Q: The target is a pilus assembly protein from Oceanospirillaceae: MLARDYQEKRNFIRMQMDVPATITLTHNDQVIQARCLDLSGNGMLLSSPEPIQEESIFHIVISSTRPNLPPLEAEVKCTRCIEKDGQYEIGVLIEDIN

The starting binder is a nanobody, numbered sequentially: QVQLVESGGGSVQAGGSLRLSCAASGNVDSLMVVGWFRQGPGKEREGVASILTAYDSTYYTDSVKGRFTISQDNAKNTIYLQMNSLKPEDTAMYFCAGGLKIPDNYLDPKEYDYWGRGTQVTVSS

Predicted starting complex, target first:
């Protein structure tokens, strides 16, 4: 992979955001109030006060800041969960988005 | 159907500032993302900055971080690019683009569906 390709991928790897996200765990319907830190067409990075098991499938709702837009709703799979600074960084793969 | 019209281009000395505007009309609520792109003489079109309109979240190419700010005024359906500390290498035709989907690569022009005609920015030494 050329250095130019690495620089271009690095420029697109992260977008900083800080948006409320509501997690509903599929197995027990537990609701977790989290933050969405990064969003792309295929994945998200979340900050959660509670850990989520890798490979878990869950529902996520991200509310729009614009009036009259519906929230973004997605079914996602946890690909990693790392404790960081008293929170859990949760990487997810988007399985379905509506 | 969405129409995008850029304005605010012009000539400025190095170190100066310009603010570009992108007025959106039509089915503007269908846009998930808006981006600014630029094309310099003999160069390919490159991404400069993008904004996820529903979340007011932004992304910048490295060469403009700290100097350029993308923002939106939803009451006016207008997206801005504030360009400070301009350099001669910022000289380009600047384009506003809108996308119907959340991109995997926010600075990739292929991920955007609607384009304005562009506005010229010229920065002299």
């Amino acid at each position: 992979m050329l250095a130019r390709d690495y620089q271009e991928k690095r420029n697109f790897i992260r977008m900083q955001m800080d948006v409320p996200a509501t997690i509903t765990l599929t197995h027990n319907d537990q609701v977790i109030q989290a933050r969405c830190l990064d969003l792309s067409g295929n994945g998200m990075l979340l900050s959660s006060p509670e850990p989520i098991q890798e490979e878990s499938i869950f529902h996520i709702v991200i509310s729009s800041t614009r009036p009259n837009l519906p929230p973004l709703e997605a079914e996602v799979k946890c690909t990693r969960c790392i404790e960081k600074d008293g929170q859990y960084e949760i990487g997810v793969l988007i399985e379905d988005i509506n | 159907q969405v129409q995008l019209v850029e304005s605010g281009g012009g000539s400025v000395q190095a170190g100066g500032s310009l603010r570009l505007s992108c007025a959106a009309s039509g089915n503007v609520d269908s846009l998930m993302v808006v981006g600014w792109f630029r094309q310099g003489p003999g160069k390919e079109r490159e991404g400069v900055a993008s904004i996820l309109t529903a979340y007011d979240s932004t992304y910048y190419t490295d060469s403009v971080k700290g100097r350029f700010t993308i923002s939106q005024d939803n009451a006016k359906n207008t997206i801005y690019l504030q360009m400070n500390s301009l350099k001669p290498e910022d000289t380009a035709m600047y384009f506003c683009a809108g996308g119907l989907k959340i991109p995997d690569n926010y600075l990739d022009p292929k991920e955007y569906d609607y384009w304005g005609r562009g506005t010229q920015v010229t920065v002299s030494s």

A: All structures and binding effects here are computed rather than measured.

Q: The first trial edits the binder with p.Ala54Pro/p.Pro103Thr. Ala54 in CDR2 hydrogen-bonds through its backbone to target Ser64 and Thr65, as Pro103 in CDR3 does to target Gly41. Does the variant still hold on as well?

A: No, it is predicted to hold on far less well, with no reliable pose. Proline may distort the CDR2 backbone, though either edit could be responsible. The starting design remains the template, the best so far.

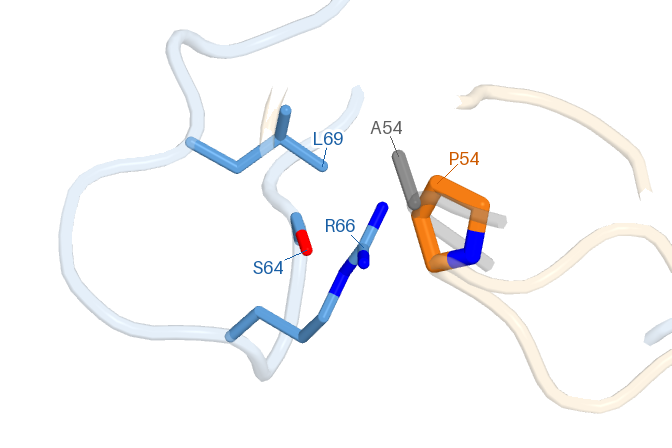
Binder edit p.Ala54Pro is shown with the old side chain gray, the new one orange, and target Ser64, Arg66 and Leu69 blue. The close-ups each come from a single predicted structure, whose polar contacts are dashed; the text counts only contacts that most of the models share.

Q: In p.Ala54His/p.Asn105Phe, that same alanine changes alongside CDR3's Asn105, which has no steady contact. What is the consequence for binding?

A: Essentially none is predicted, so the template stays. His54 keeps the backbone bonds and reaches target Leu69, while Phe105 meets target Gln7. Position 54 seems to have room to spare.

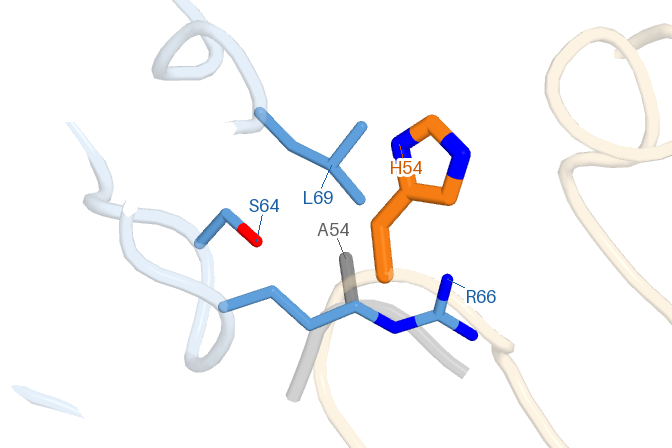
Edit p.Ala54His is shown with target Ser64, Arg66 and Leu69.

Q: With p.Leu100Gly/p.Leu107Asp, CDR3 loses two leucines that lack steady contacts. Which binds more tightly, variant or template?

A: Neither; their predictions look equivalent, and the template stays. The replacements also lack steady contacts, which may explain the tolerance.

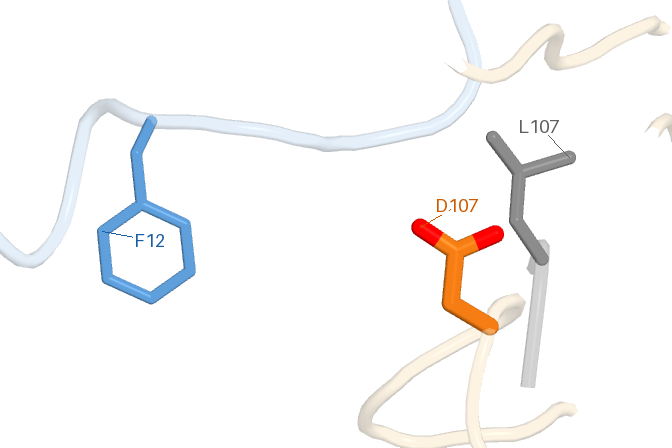
Edit p.Leu107Asp is shown with target Phe12.

Q: CDR2's Ser57 rests against target Met15 and Met17, while binder Asn105 has no steady partner. What would you expect from p.Ser57Ile/p.Asn105Lys?

A: Probably weaker binding, according to the prediction, so both edits are dropped. No dependable pose emerges. Branched isoleucine may crowd the methionines, but the lysine could also matter.

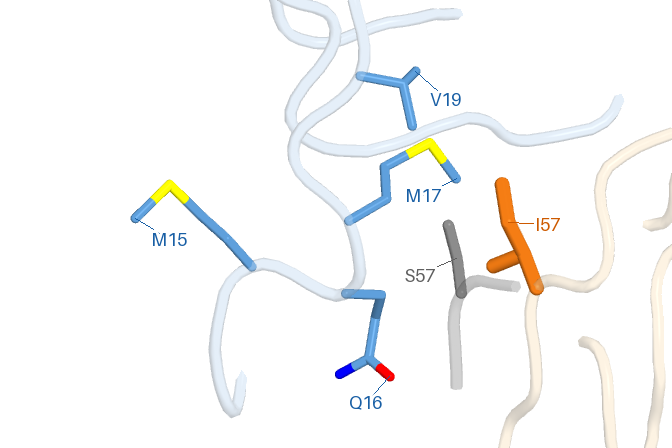
Edit p.Ser57Ile is shown with target Met15, Gln16, Met17 and Val19.

Q: CDR1's Val28 makes no lasting contact; CDR2's Tyr59 hydrogen-bonds to target Ile13's backbone and lies against target Arg14 and Met15. Is binding gained or reduced with p.Val28Ala/p.Tyr59Phe?

A: Neither; predicted binding is about unchanged, and the template stays. Ala28 remains unengaged, and Phe59 sits against target Ile13 and Met15, suggesting that the hydroxyl is dispensable.

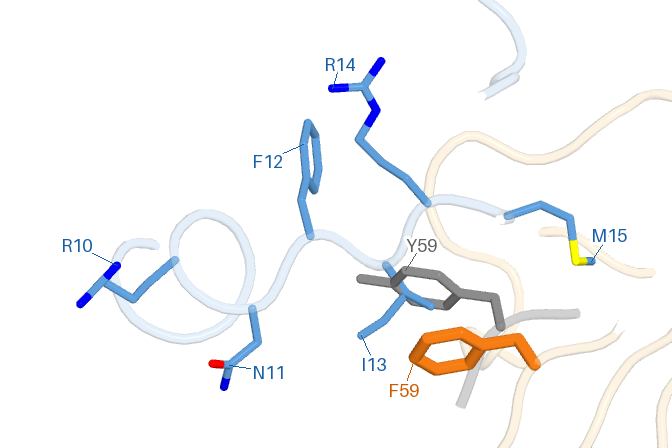
Edit p.Tyr59Phe is shown with target Ile13, Arg14 and Met15.

Q: CDR2's Leu52 touches target Met15, and Ser57 touches both target Met15 and Met17. What does p.Leu52Ile/p.Ser57Leu do to binding?

A: It weakens predicted binding and is discarded. Without a trustworthy pose, a poor fit of branched side chains against the methionines is only an inference.

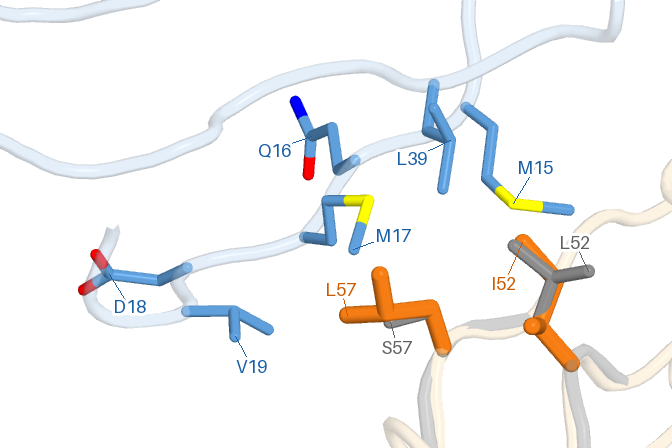
Edits p.Leu52Ile/p.Ser57Leu are overlaid on the template's pose with target Met15, Met17 and Leu39.

Q: In CDR3, Ile102 lies against target Leu39, Ser40 and Gly41, and Asp104 hydrogen-bonds to the backbone of target Gly41 and Asn42. Does p.Ile102Gln/p.Asp104Leu hold on as well as before?

A: No, its predicted hold is far weaker, with no reliable pose, and the template stays. Glutamine may suit the nonpolar contact poorly, and leucine's side chain cannot form aspartate's hydrogen bonds.

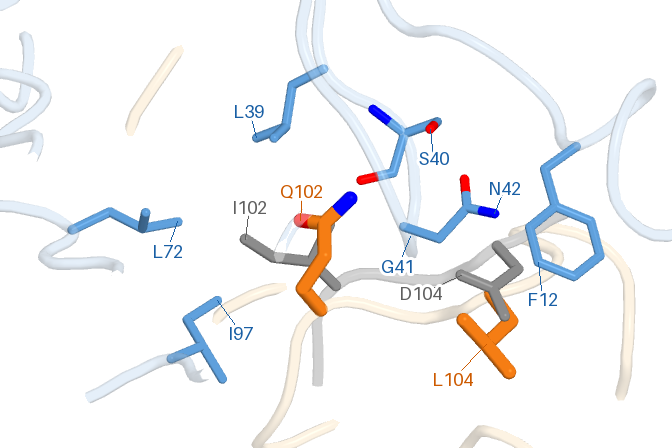
Edits p.Ile102Gln/p.Asp104Leu are shown with target Leu39, Ser40, Gly41 and Asn42.

Q: In p.Ser57Ile/p.Ile102Asn/p.Asp104Leu, those same CDR3 residues change, along with the binder serine facing the target methionines. What follows for binding?

A: Predicted binding becomes far weaker, so nothing is kept. No clear pose emerges; crowding in CDR2 and lost CDR3 contacts could both contribute.

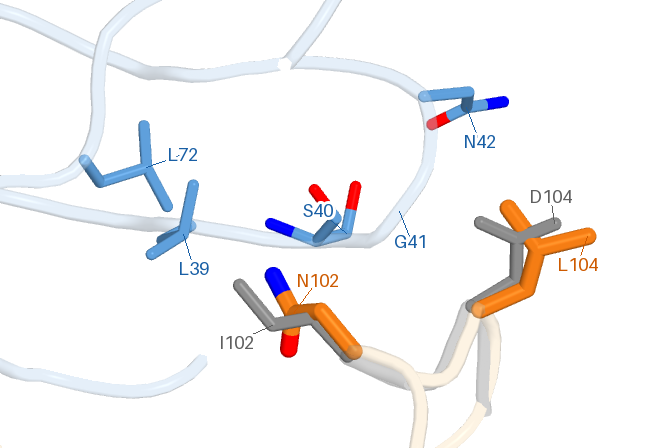
Edits p.Ile102Asn/p.Asp104Leu are overlaid on the template's pose with target Leu39, Gly41 and Asn42.

Q: Binder Asp56 grazes target Thr65, next to Ser57 on the target methionines. Which binds more tightly, p.Asp56Tyr/p.Ser57Arg or the template?

A: Neither, by prediction, so the template stays. Tyr56 leans on target Thr65, while Arg57 hydrogen-bonds to target Gln16 and forms a salt bridge with target Asp38. Flexible arginine seems able to find polar partners, but the pose shifts and binder Leu52 and Tyr59 leave target Met15, perhaps cancelling the gain.

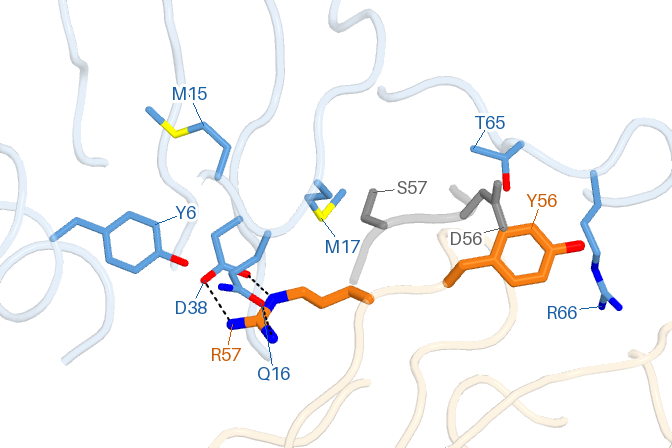
Edits p.Asp56Tyr/p.Ser57Arg are shown with target Gln16, Asp38 and Thr65.

Q: Binder Tyr59 and Tyr106 both touch target Met15 and hydrogen-bond to the target backbone, at Ile13 and Leu39 respectively; binder Leu107 has no steady partner. What would you expect from p.Tyr59His/p.Tyr106Leu/p.Leu107Phe?

A: Weaker binding is expected, and the template stays. Packing around target Met15 may suffer, but the pose is too uncertain to tell.

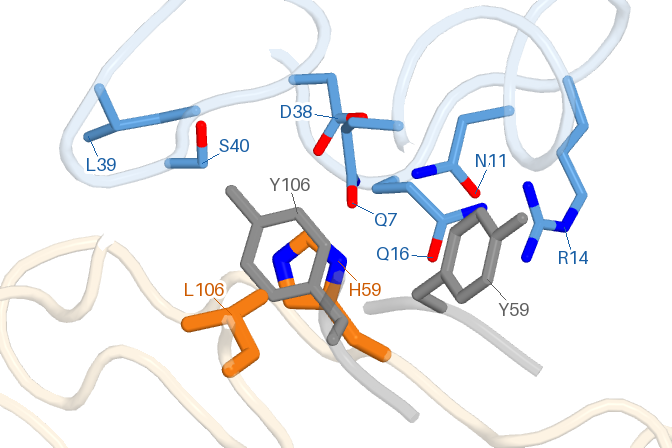
Edits p.Tyr59His/p.Tyr106Leu are shown with target Arg14, Gln16 and Leu39.

Q: Binder Thr53 brushes target Arg66, Tyr55 nestles against target Met17, Leu39, Ile62 and Ser64, and Ile102 covers target Leu39 through Gly41. Is binding gained or reduced with p.Thr53Asp/p.Tyr55Ile/p.Ile102Leu?

A: Neither; computed binding is about unchanged, and the template stays. Asp53 grazes target Leu69, Ile55 meets target Met17 and Leu72, and Leu102 keeps isoleucine's partners. Positions 55 and 102 apparently accept other hydrophobic shapes.

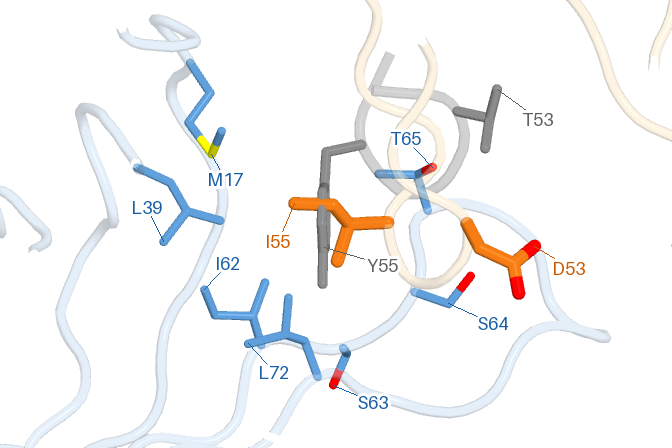
Edits p.Thr53Asp/p.Tyr55Ile are shown with target Met17, Leu39, Ile62 and Leu72.

Q: CDR2's Thr58 only skims target Met15 and Gln16, and binder Asn105 lacks a steady contact. What does p.Thr58Trp/p.Asn105Phe do?

A: Nothing notable; predicted binding holds steady, and neither edit is kept. Trp58 contacts target Gln16, including a backbone hydrogen bond, and Phe105 meets target Arg4, Gln7 and Glu8. Aromatic rings may gain little against such polar partners.

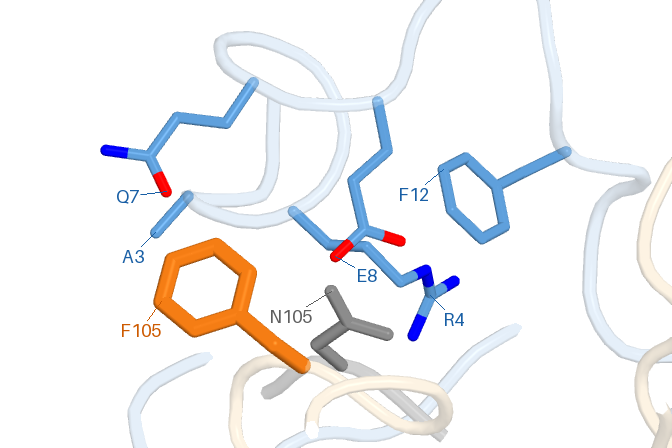
Edit p.Asn105Phe is shown with target Arg4, Gln7 and Glu8.

Q: Binder Thr53 grazes target Arg66, Ala54 bonds to target Ser64 and Thr65, and Tyr106 engages target Met15 and Leu39. Does p.Thr53Glu/p.Ala54Asn/p.Tyr106Leu still hold on as well?

A: Yes, about as well by prediction, and the template stays. Glu53 remains peripheral, while Asn54 keeps the backbone bonds and adds target Leu69. Leu106 lies along target Ile13 through Met15, bonding backbone to backbone with Ile13, which may compensate for losing tyrosine.

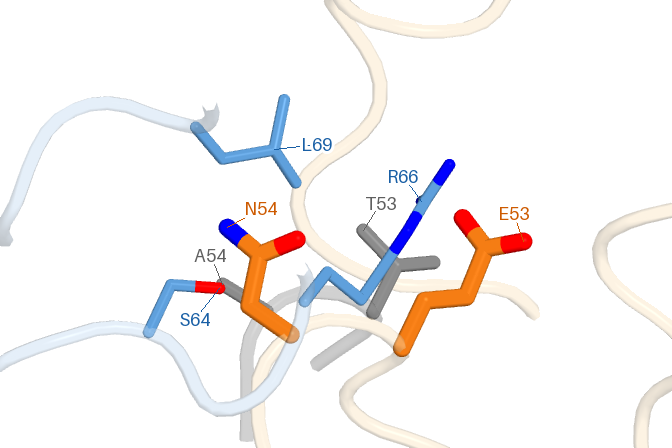
Edits p.Thr53Glu/p.Ala54Asn are shown with target Ser64, Arg66 and Leu69.

Q: Binder Ser57 faces target Met15 and Met17, and binder Leu107 has no lasting contact. What consequence does p.Ser57Ala/p.Leu107Asp have?

A: Predicted binding becomes stronger, and this variant becomes the template. Ala57 keeps both methionine contacts, Asp107 has no steady partner, and binder Leu52 gains target Leu39. Small, nonpolar alanine plausibly suits the methionines, although neither edit is tested alone.

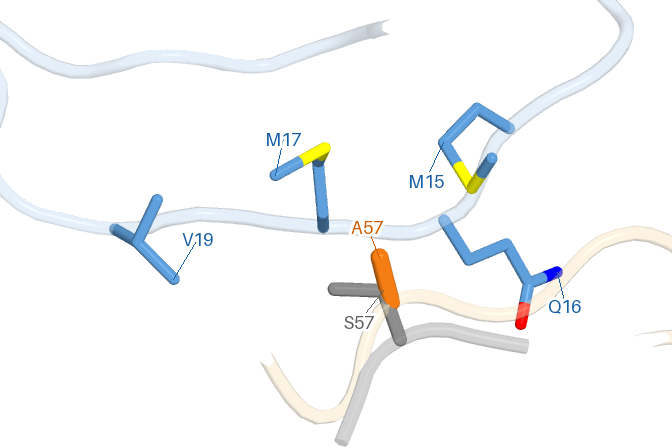
Edit p.Ser57Ala is shown with target Met15, Gln16, Met17 and Val19.

Q: In this template, Leu52 touches target Met15 and Leu39, and Tyr59 touches target Arg14 and Met15. Which binds more tightly, p.Leu52Asp/p.Tyr59Gln or the template?

A: The template does, by a wide predicted margin, and it stays. The variant has no credible pose; charged and polar replacements probably suit this hydrophobic patch poorly.

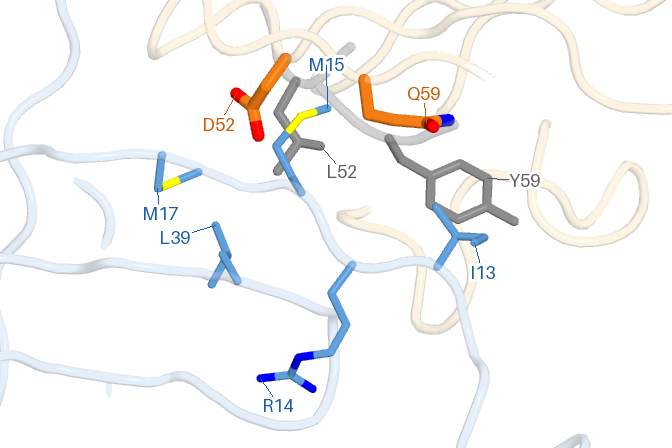
Edits p.Leu52Asp/p.Tyr59Gln are shown with target Arg14, Met15 and Leu39.

Q: CDR1's Val33 lacks steady contacts, binder Pro103 shares a backbone bond with target Gly41, and Tyr106 engages target Met15 and Leu39. Is binding gained or reduced with p.Val33Leu/p.Pro103Leu/p.Tyr106Ser?

A: Gained, and the predicted gain is large, so all three are kept. Leu103 trades the backbone bond for packing against target Leu39, Gly41 and Ile97. Leu33 skims target Met15, and Ser106 skims target Ile13 and Met15. Binder Asn105 and Asp107 now reach target Ile13, while binder Leu52 and Tyr55 release target Leu39. New hydrophobic packing and a resettled CDR3 may explain the gain, but no single edit can be credited.

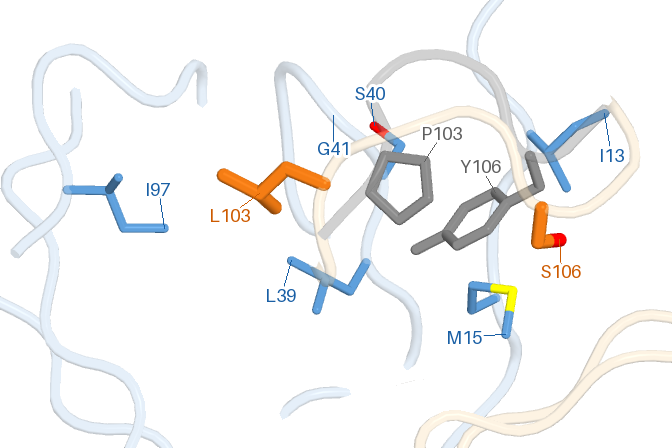
Edits p.Pro103Leu/p.Tyr106Ser are shown with target Ile13, Met15, Leu39, Gly41 and Ile97.

Q: Which design is best overall?

A: The one carrying p.Val33Leu/p.Ser57Ala/p.Pro103Leu/p.Tyr106Ser/p.Leu107Asp is predicted to bind far better than the start, with moderate confidence in its modelled interface.

Its sequence is: QVQLVESGGGSVQAGGSLRLSCAASGNVDSLMLVGWFRQGPGKEREGVASILTAYDATYYTDSVKGRFTISQDNAKNTIYLQMNSLKPEDTAMYFCAGGLKILDNSDDPKEYDYWGRGTQVTVSS

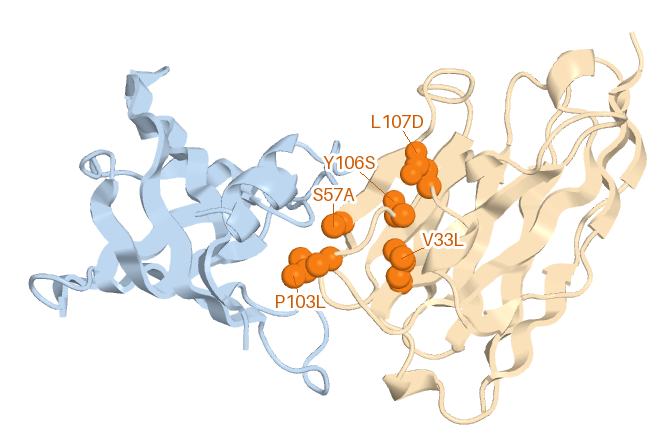
The final complex shows the target in pale blue, the binder in pale orange, and side chains differing from the start as orange spheres.

Q: What does this target want from a binder?

A: The predictions favor well-fitted nonpolar contact with target Met15, Met17 and Leu39. In CDR2, that means leucine at 52, a sizeable hydrophobic residue at 55, small alanine at 57, and tyrosine or phenylalanine at 59. Position 54 tolerates several side chains that preserve its backbone bonds to target Ser64 and Thr65.

In CDR3, they favor hydrophobic residues at 102 and 103, where the best design reaches target Leu72, Leu39 and Ile97. A small residue at 106 accompanies this arrangement, with binder Asn105 hydrogen-bonding to the backbone of target Asn11 and Ile13.

They disfavor variants with proline at binder position 54, isoleucine or leucine at 57, polar replacements at both 52 and 59, or a polar 102 paired with leucine at 104. Each warning comes from combined edits, so individual blame remains uncertain. Extra contacts with the target's polar surroundings bring no clear predicted benefit.